# Tuning a minibinder against archaeal ribosomal protein eL33

The target is the archaeal large ribosomal subunit protein eL33: MKGAVISIRRGLKRQYPNQAILVIKGVNSFNEACRLIGRKVILTLNSNKRIIGKIIRAHGKKGKVIARFRKPLPGQVIGTKVEIL

The starting design is an 88-residue minibinder: DLPSLRTIANLMIRGRLGDDLDDPDVREIARILRREARLYSDDKKDAKRFFRRIRRLIRKKYGDKYDDFIEYVGDFGEDYIEYLEDNQ

The predicted pose of the binder on its target:
């Protein structure tokens, strides 16, 4: 299952540097996004380095999700492809 | 085709608590989520009460220790309530 990072999560008063908002191909509703909660996410950097994360919740009503990664994400990850296991 | 509050409670456990279930406090939070989900209907009014109740119970019992999870519950709850409004 394929997706992409669309942003690094920011709150109103805090940042979540290890969390990203993802778009996922073929996932277009809150209910579909919820079915993915708990799945692992692999983010592959341009250096072929892999960062592992997990989908922790749906984000909004259009099928986006939030994933939490094991380490903080560099800003250049925006637009990077991910794989959902 | 709407996820129930019982389903939402299990999803919150899987999404944010699942890696820490060896901690007795985290197991107790999971038990609270499942118990409270059984006490509310799946309509908008009761769903709002459920999310408020969960946050209140966790803060009362644990203070600030689980503020990140309390915020997660609030955020997930807002999106779920909006989804209910659009699909009921």
């Amino acid at each position: 299952m394929k997706g992409a990072v669309i942003s690094i999560r920011r709150g109103l008063k805090r940042q979540y540097p290890n969390q990203a908002i993802l778009v996922i191909k073929g996932v277009n509703s809150f209910n579909e996004a919820c079915r993915l909660i708990g799945r692992k996410v692999i983010l592959t950097l341009n250096s072929n380095k892999r960062i592992i994360g997990k989908i922790i919740r749906a984000h909004g009503k259009k099928g986006k999700v939030i994933a939490r990664f094991r380490k903080p994400l560099p800003g250049q990850v925006i637009g990077t492809k991910v794989e959902i296991l | 085709d709407l996820p129930s509050l019982r389903t939402i409670a299990n999803l919150m456990i899987r999404g944010r608590l699942g890696d820490d279930l060896d901690d007795p406090d985290v197991r107790e939070i999971a038990r609270i989520l499942r118990r409270e989900a059984r006490l509310y209907s799946d309509d908008k009014k009761d769903a709002k009460r459920f999310f408020r109740r969960i946050r209140r119970l966790i803060r009362k019992k644990y203070g600030d220790k689980y503020d990140d999870f309390i915020e997660y519950v609030g955020d997930f709850g807002e999106d779920y309530i909006e989804y209910l409004e659009d699909n009921q």

The target's site combines a helix carrying F30, N31, C34 and R35, neighbouring I37 and G38, and a strand running from K54 to A58. Positive side chains are plentiful, including R9, R14, K54, R57, K61 and R68. The binder meets this surface mainly with helices 1 and 4.

All structures and binding outcomes here are computed predictions, not measurements. Each trial mutates the working design, meaning the best one so far.

## Trial 1: F76I

What happens when isoleucine replaces phenylalanine in binder helix 4?

Result: F76I is predicted to be severely damaging and is dropped. Binder F76 packs against target F30, C34 and I37, while the variant has no reliable docked position. A shorter, branched side chain probably cannot fill the ring's place.

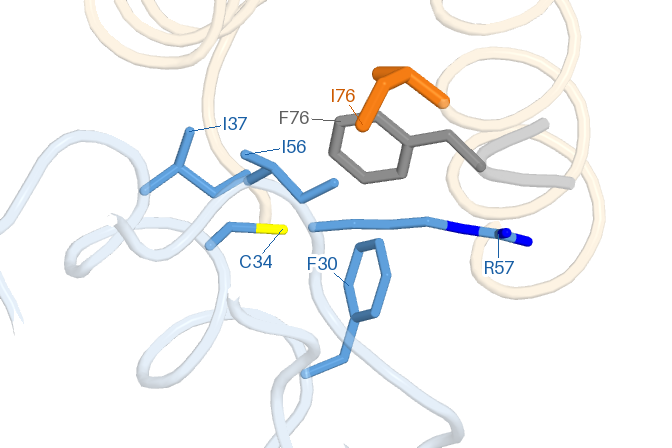
F76I beside target F30, C34, I37, I56 and R57, with the old side chain gray, the new one orange and target residues blue. Here and below, any dashes link polar atoms that lie close in one sampled model; the description keeps to bonds found in a majority of the models.

## Trial 2: R16F

How does phenylalanine fare in place of this helix 1 arginine?

Result: R16F ranks far better and joins the working design. Binder R16 lies against target I56, but also close to the like charge of target R68. F16 instead hydrogen-bonds to R68 through its backbone, and the backbone of binder G15 gains a bond to target K54. Relief of charge repulsion is the likely benefit, even though binder D79 stops packing against target F30.

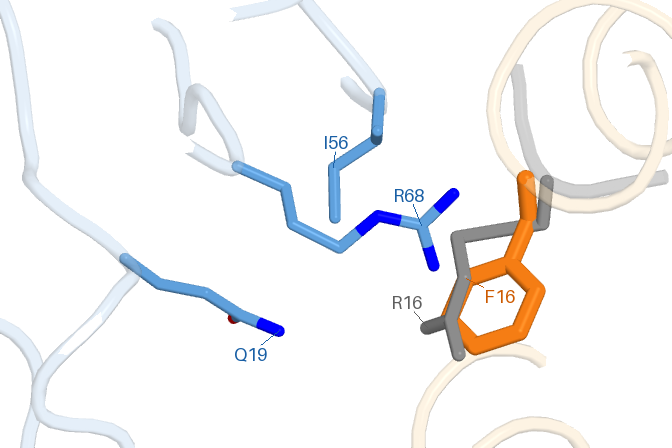
R16F with target Q19, I56 and R68.

## Trial 3: R14F and G15W

What do two adjacent aromatic residues do to helix 1?

Result: The pair scores far below the working design and is discarded. Binder R14 hydrogen-bonds to the backbone of target I37, and the backbones of binder R14 and G15 both bond to target K54. The variant cannot be placed with confidence. Tryptophan may crowd a spot suited to glycine, but either mutation could be responsible.

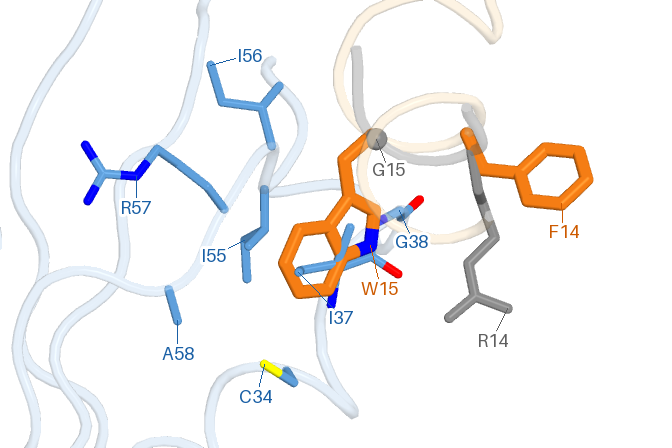
R14F and G15W laid onto the earlier design's pose, near target I37, G38, I55 and I56.

## Trial 4: L33I

Does swapping leucine for its isomer in helix 2 matter?

Result: L33I ranks worse, so leucine stays. Neither side chain makes steady contact with the target. Elsewhere, binder I8 gains packing against target F30, and binder D68 a salt bridge with target R14. These contacts do not explain the decline.

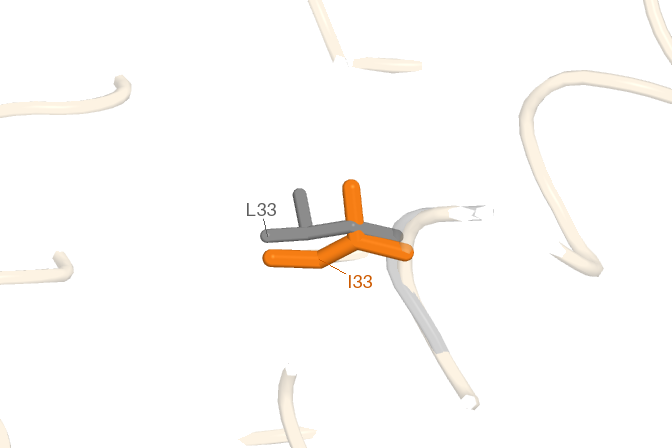
L33I, with no target residue close enough to draw.

## Trial 5: P3L and L11K

What comes of putting leucine in the N-terminal loop and lysine in helix 1?

Result: The combination is predicted to be advantageous, and both mutations are kept. Binder P3 only grazes target F30 and N31, whereas L3 packs against both and against C34. Binder L11 rests on target C34 and I37; K11 keeps the I37 contact and hydrogen-bonds to the C34 backbone. Lysine offers a greasy stem with a polar tip.

Binder F76 also gains target A58, while binder R14 trades its bond to target I37 for packing on G38. Either mutation, or both, could account for the gain.

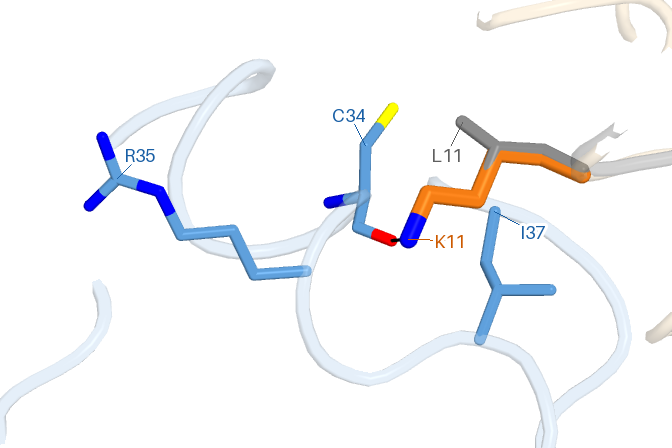
L11K with target C34, R35 and I37.

## Trial 6: D1Y and K11R

How does the binder respond to an N-terminal tyrosine plus arginine at position 11?

Result: This variant scores below the working design and is set aside. The backbone of binder D1 hydrogen-bonds to target N31, which Y1 hardly reaches. R11 reproduces lysine's contacts with target C34 and I37. That makes position 1 the more visible suspect, though the two effects are not separated.

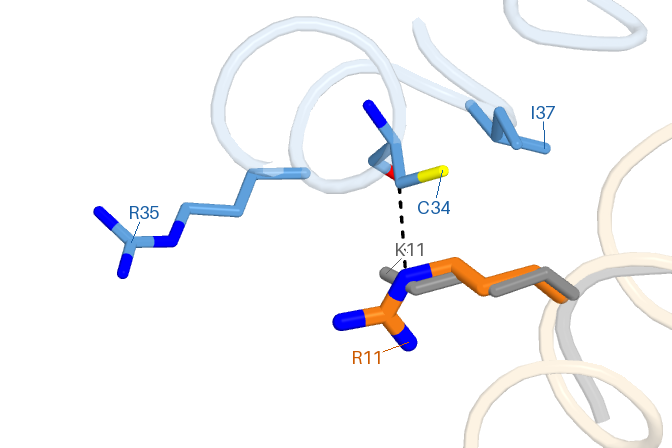
K11R with target C34, R35 and I37.

## Trial 7: R14K

Can lysine stand in for arginine at binder position 14?

Result: R14K is predicted to be tolerated, with no clear gain, so arginine remains. Both residues lie against target G38 and bond to target K54 through their backbone. Neither interaction appears to need arginine's particular tip.

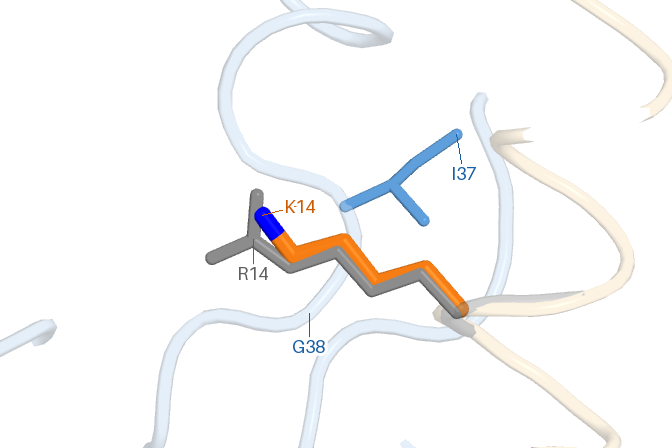
R14K with target I37 and G38.

## Trial 8: E71L

What if a helix 4 glutamate becomes leucine?

Result: E71L ranks about level with the working design and is not adopted. Binder E71 forms a salt bridge with target R14 and a hydrogen bond with target Y16. Leucine gives up both but packs against that arginine, which now pairs with binder D68. The substitute bridge may offset the loss.

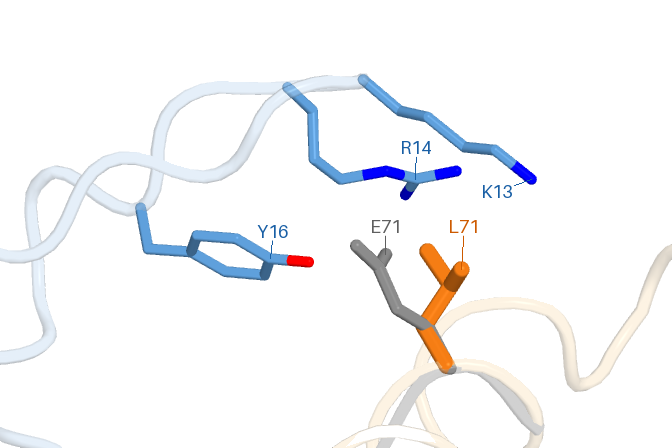
E71L with target K13, R14 and Y16.

## Trial 9: K11T and Y83L

What follows from smaller side chains in both helix 1 and helix 4?

Result: Together they are predicted to be highly damaging, and neither is kept. Binder K11 engages target C34 and I37, and binder Y83 packs against target F30. With threonine and leucine, no dependable binding arrangement emerges. Lost reach at either position could be the cause.

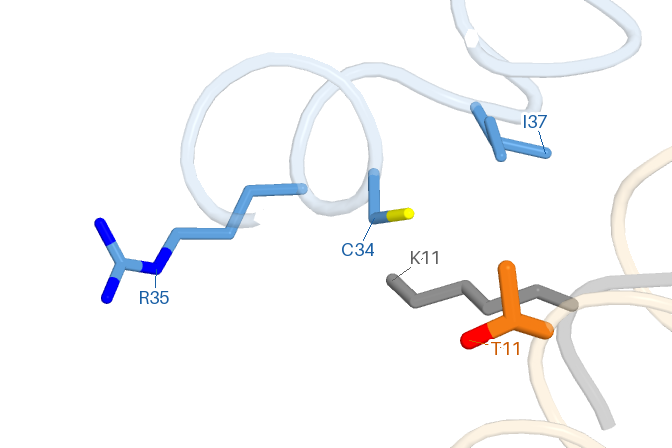
K11T with target C34, R35 and I37.

## Trial 10: D79N

How does an amide compare with an acid at this helix 4 position?

Result: D79N ranks far worse, and aspartate stays. Binder D79 forms a salt bridge with target R57 and hydrogen-bonds to the G60 backbone. The variant's placement is uncertain. Since asparagine is nearly the same shape, the negative charge is probably what matters.

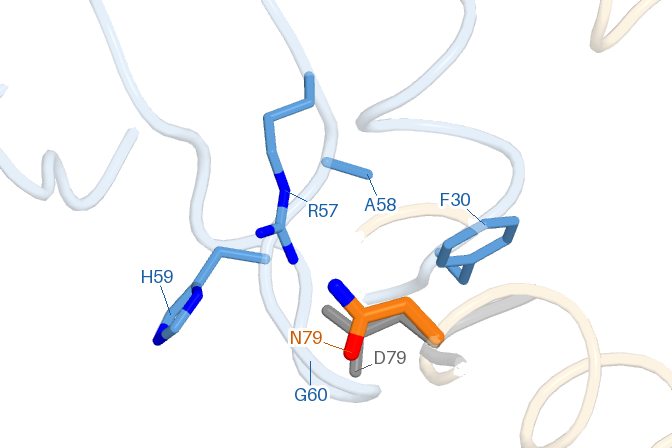
D79N laid onto the earlier design's pose, near target F30, R57, A58, H59 and G60.

## Trial 11: Y72F

What is the effect of removing this helix 4 tyrosine's hydroxyl?

Result: Y72F scores below the working design and is not carried forward. The ring still packs against target I56 and R57, but the hydrogen bond to the I56 backbone disappears. The hydroxyl seems to contribute by satisfying a polar group on the target strand.

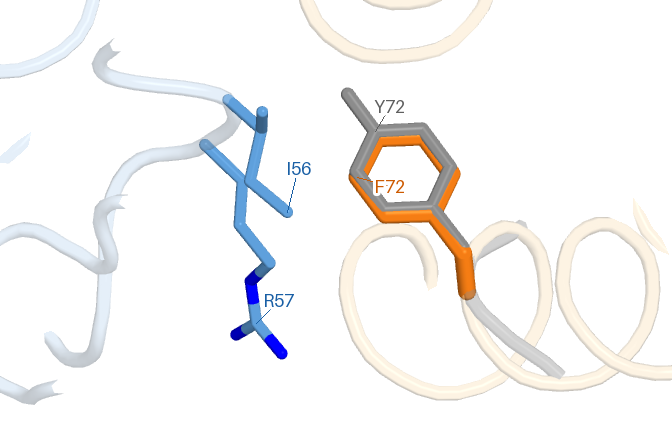
Y72F with target I56 and R57.

## Trial 12: F76M

How does flexible methionine do at binder position 76?

Result: F76M is predicted to be strongly damaging, so phenylalanine remains. In the working design, the ring packs against target F30, C34, I37, R57 and A58. Methionine merely brushes I37 and R57. A new salt bridge from binder D75 to target R57 apparently cannot make up for the lost packing.

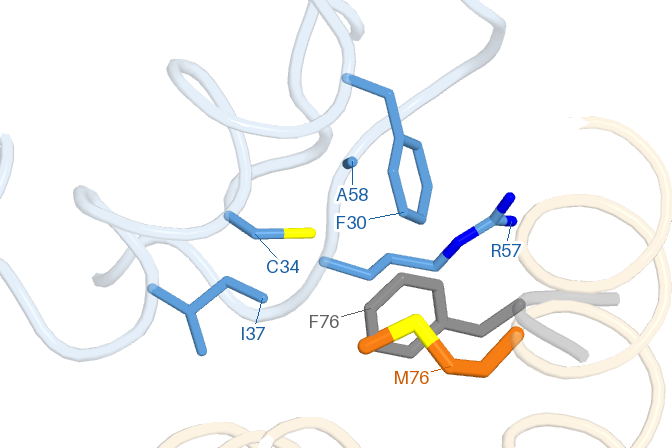
F76M with target F30, C34, I37, R57 and A58.

## Trial 13: D75N and F76Y

What happens with asparagine and tyrosine side by side in helix 4?

Result: The pair ranks far worse and is dropped, with no trustworthy model of the complex. D75N removes the charge that pairs with target R9, and F76Y adds a hydroxyl to a ring in largely nonpolar surroundings. Either could be costly, so tyrosine alone remains untested.

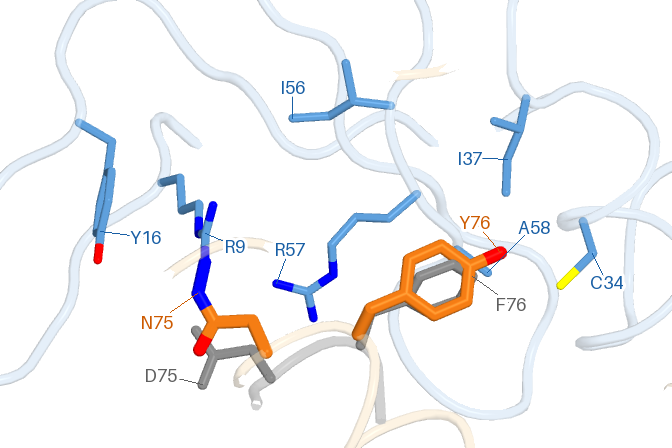
D75N and F76Y with target R9, Y16, C34, I37 and R57.

## Trial 14: L3W

How does tryptophan compare with leucine in the N-terminal loop?

Result: L3W scores far below the working design, and leucine is retained. Binder W3 keeps the packing against target F30, N31 and C34, reaches R35 and adds a hydrogen bond to N31. The contacts do not explain the fall, a reminder that touching more of the target need not improve predicted binding.

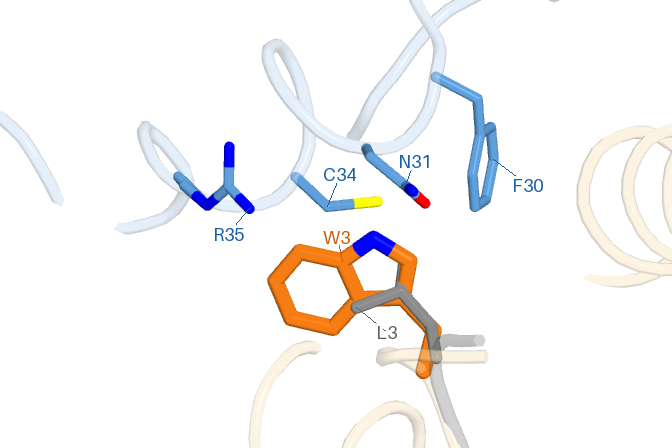
L3W with target F30, N31, C34 and R35.

## Trial 15: F76L

Can leucine take the place of binder F76?

Result: F76L ranks far worse and is discarded. The model no longer docks the binder convincingly. Like isoleucine and methionine, leucine is hydrophobic but lacks a broad, flat ring, which the patch around target C34, I37 and A58 seems to require.

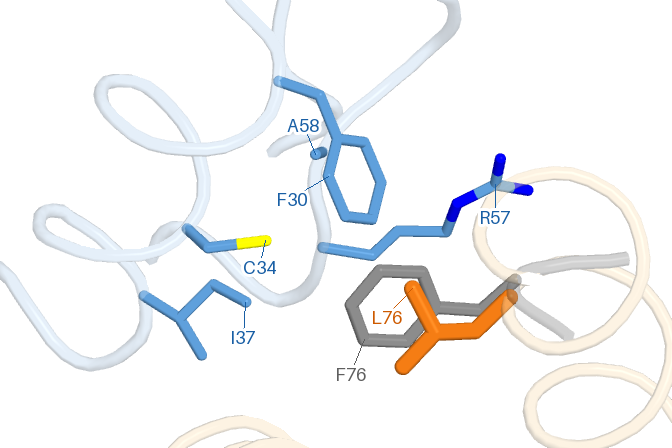
F76L with target F30, C34, I37, R57 and A58.

## Trial 16: L39N

What does a polar replacement for this helix 2 leucine do?

Result: L39N is predicted to be advantageous and enters the working design. Neither residue touches the target consistently, so the interface offers no explanation. An effect on the binder's own fold or surface is possible.

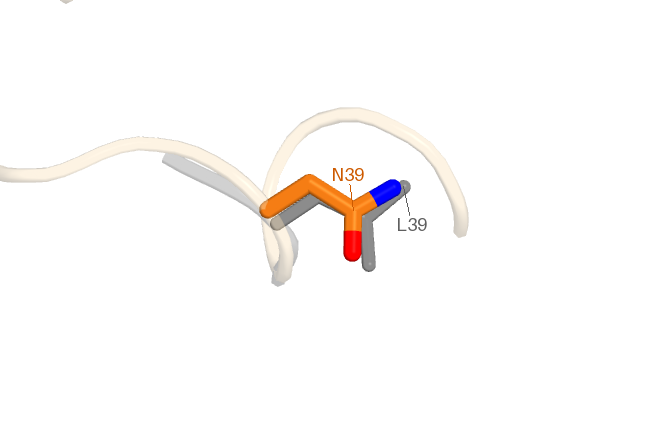
L39N, with no target residue near enough to show.

## Trial 17: Y72Q

How does glutamine fare at binder position 72?

Result: Y72Q is predicted to be very damaging, so tyrosine stays. Glutamine leaves target I56 and R57 to pack against and hydrogen-bond with target R9. Binder F16 gains contact with I56 and R57, and binder D19 pairs with target R68. However, binder G15, E71 and F76 lose contacts with target K54, R14 and I37, respectively. Alongside Y72F, this suggests that both the ring and its hydroxyl help seat the binder.

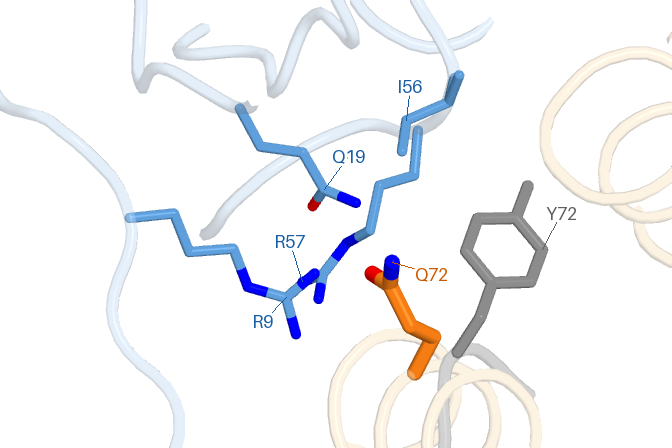
Y72Q with target R9, Q19, I56 and R57.

## The final design

The best design carries P3L, L11K, R16F and L39N. It ranks far better than the start and has a confidently predicted interface.

Its sequence is: DLLSLRTIANKMIRGFLGDDLDDPDVREIARILRREARNYSDDKKDAKRFFRRIRRLIRKKYGDKYDDFIEYVGDFGEDYIEYLEDNQ

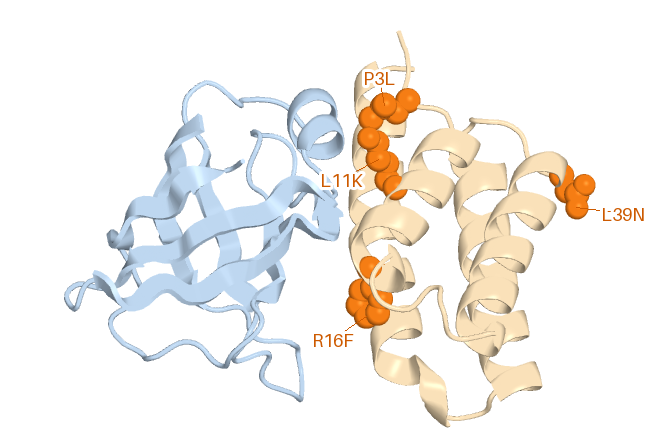
The final complex, with the target pale blue, the binder pale orange and side chains that differ from the start as orange spheres.

## What this target wants

The predictions favor a binder anchored by three residues in helix 4: phenylalanine at 76 for the hydrophobic patch, tyrosine at 72 for the I56 backbone, and a negative charge at 79 for target R57. Binder L3, I8, Y80 and Y83 gather around target F30, and leucine at 3 with lysine at 11 is favored as a pair.

Binder D19, E71, D75 and D86 complement the target's positive charges, although E71 can give way to leucine. Position 14 accepts arginine or lysine, and position 16 does much better with phenylalanine than with arginine. Away from the interface, the predictions prefer L33 and N39.

They argue against nonaromatic replacements at 72 or 76, neutralizing 79, tryptophan at 3, paired aromatics at 14 and 15, shortening 11 and 83 together, and a positive charge beside target R68.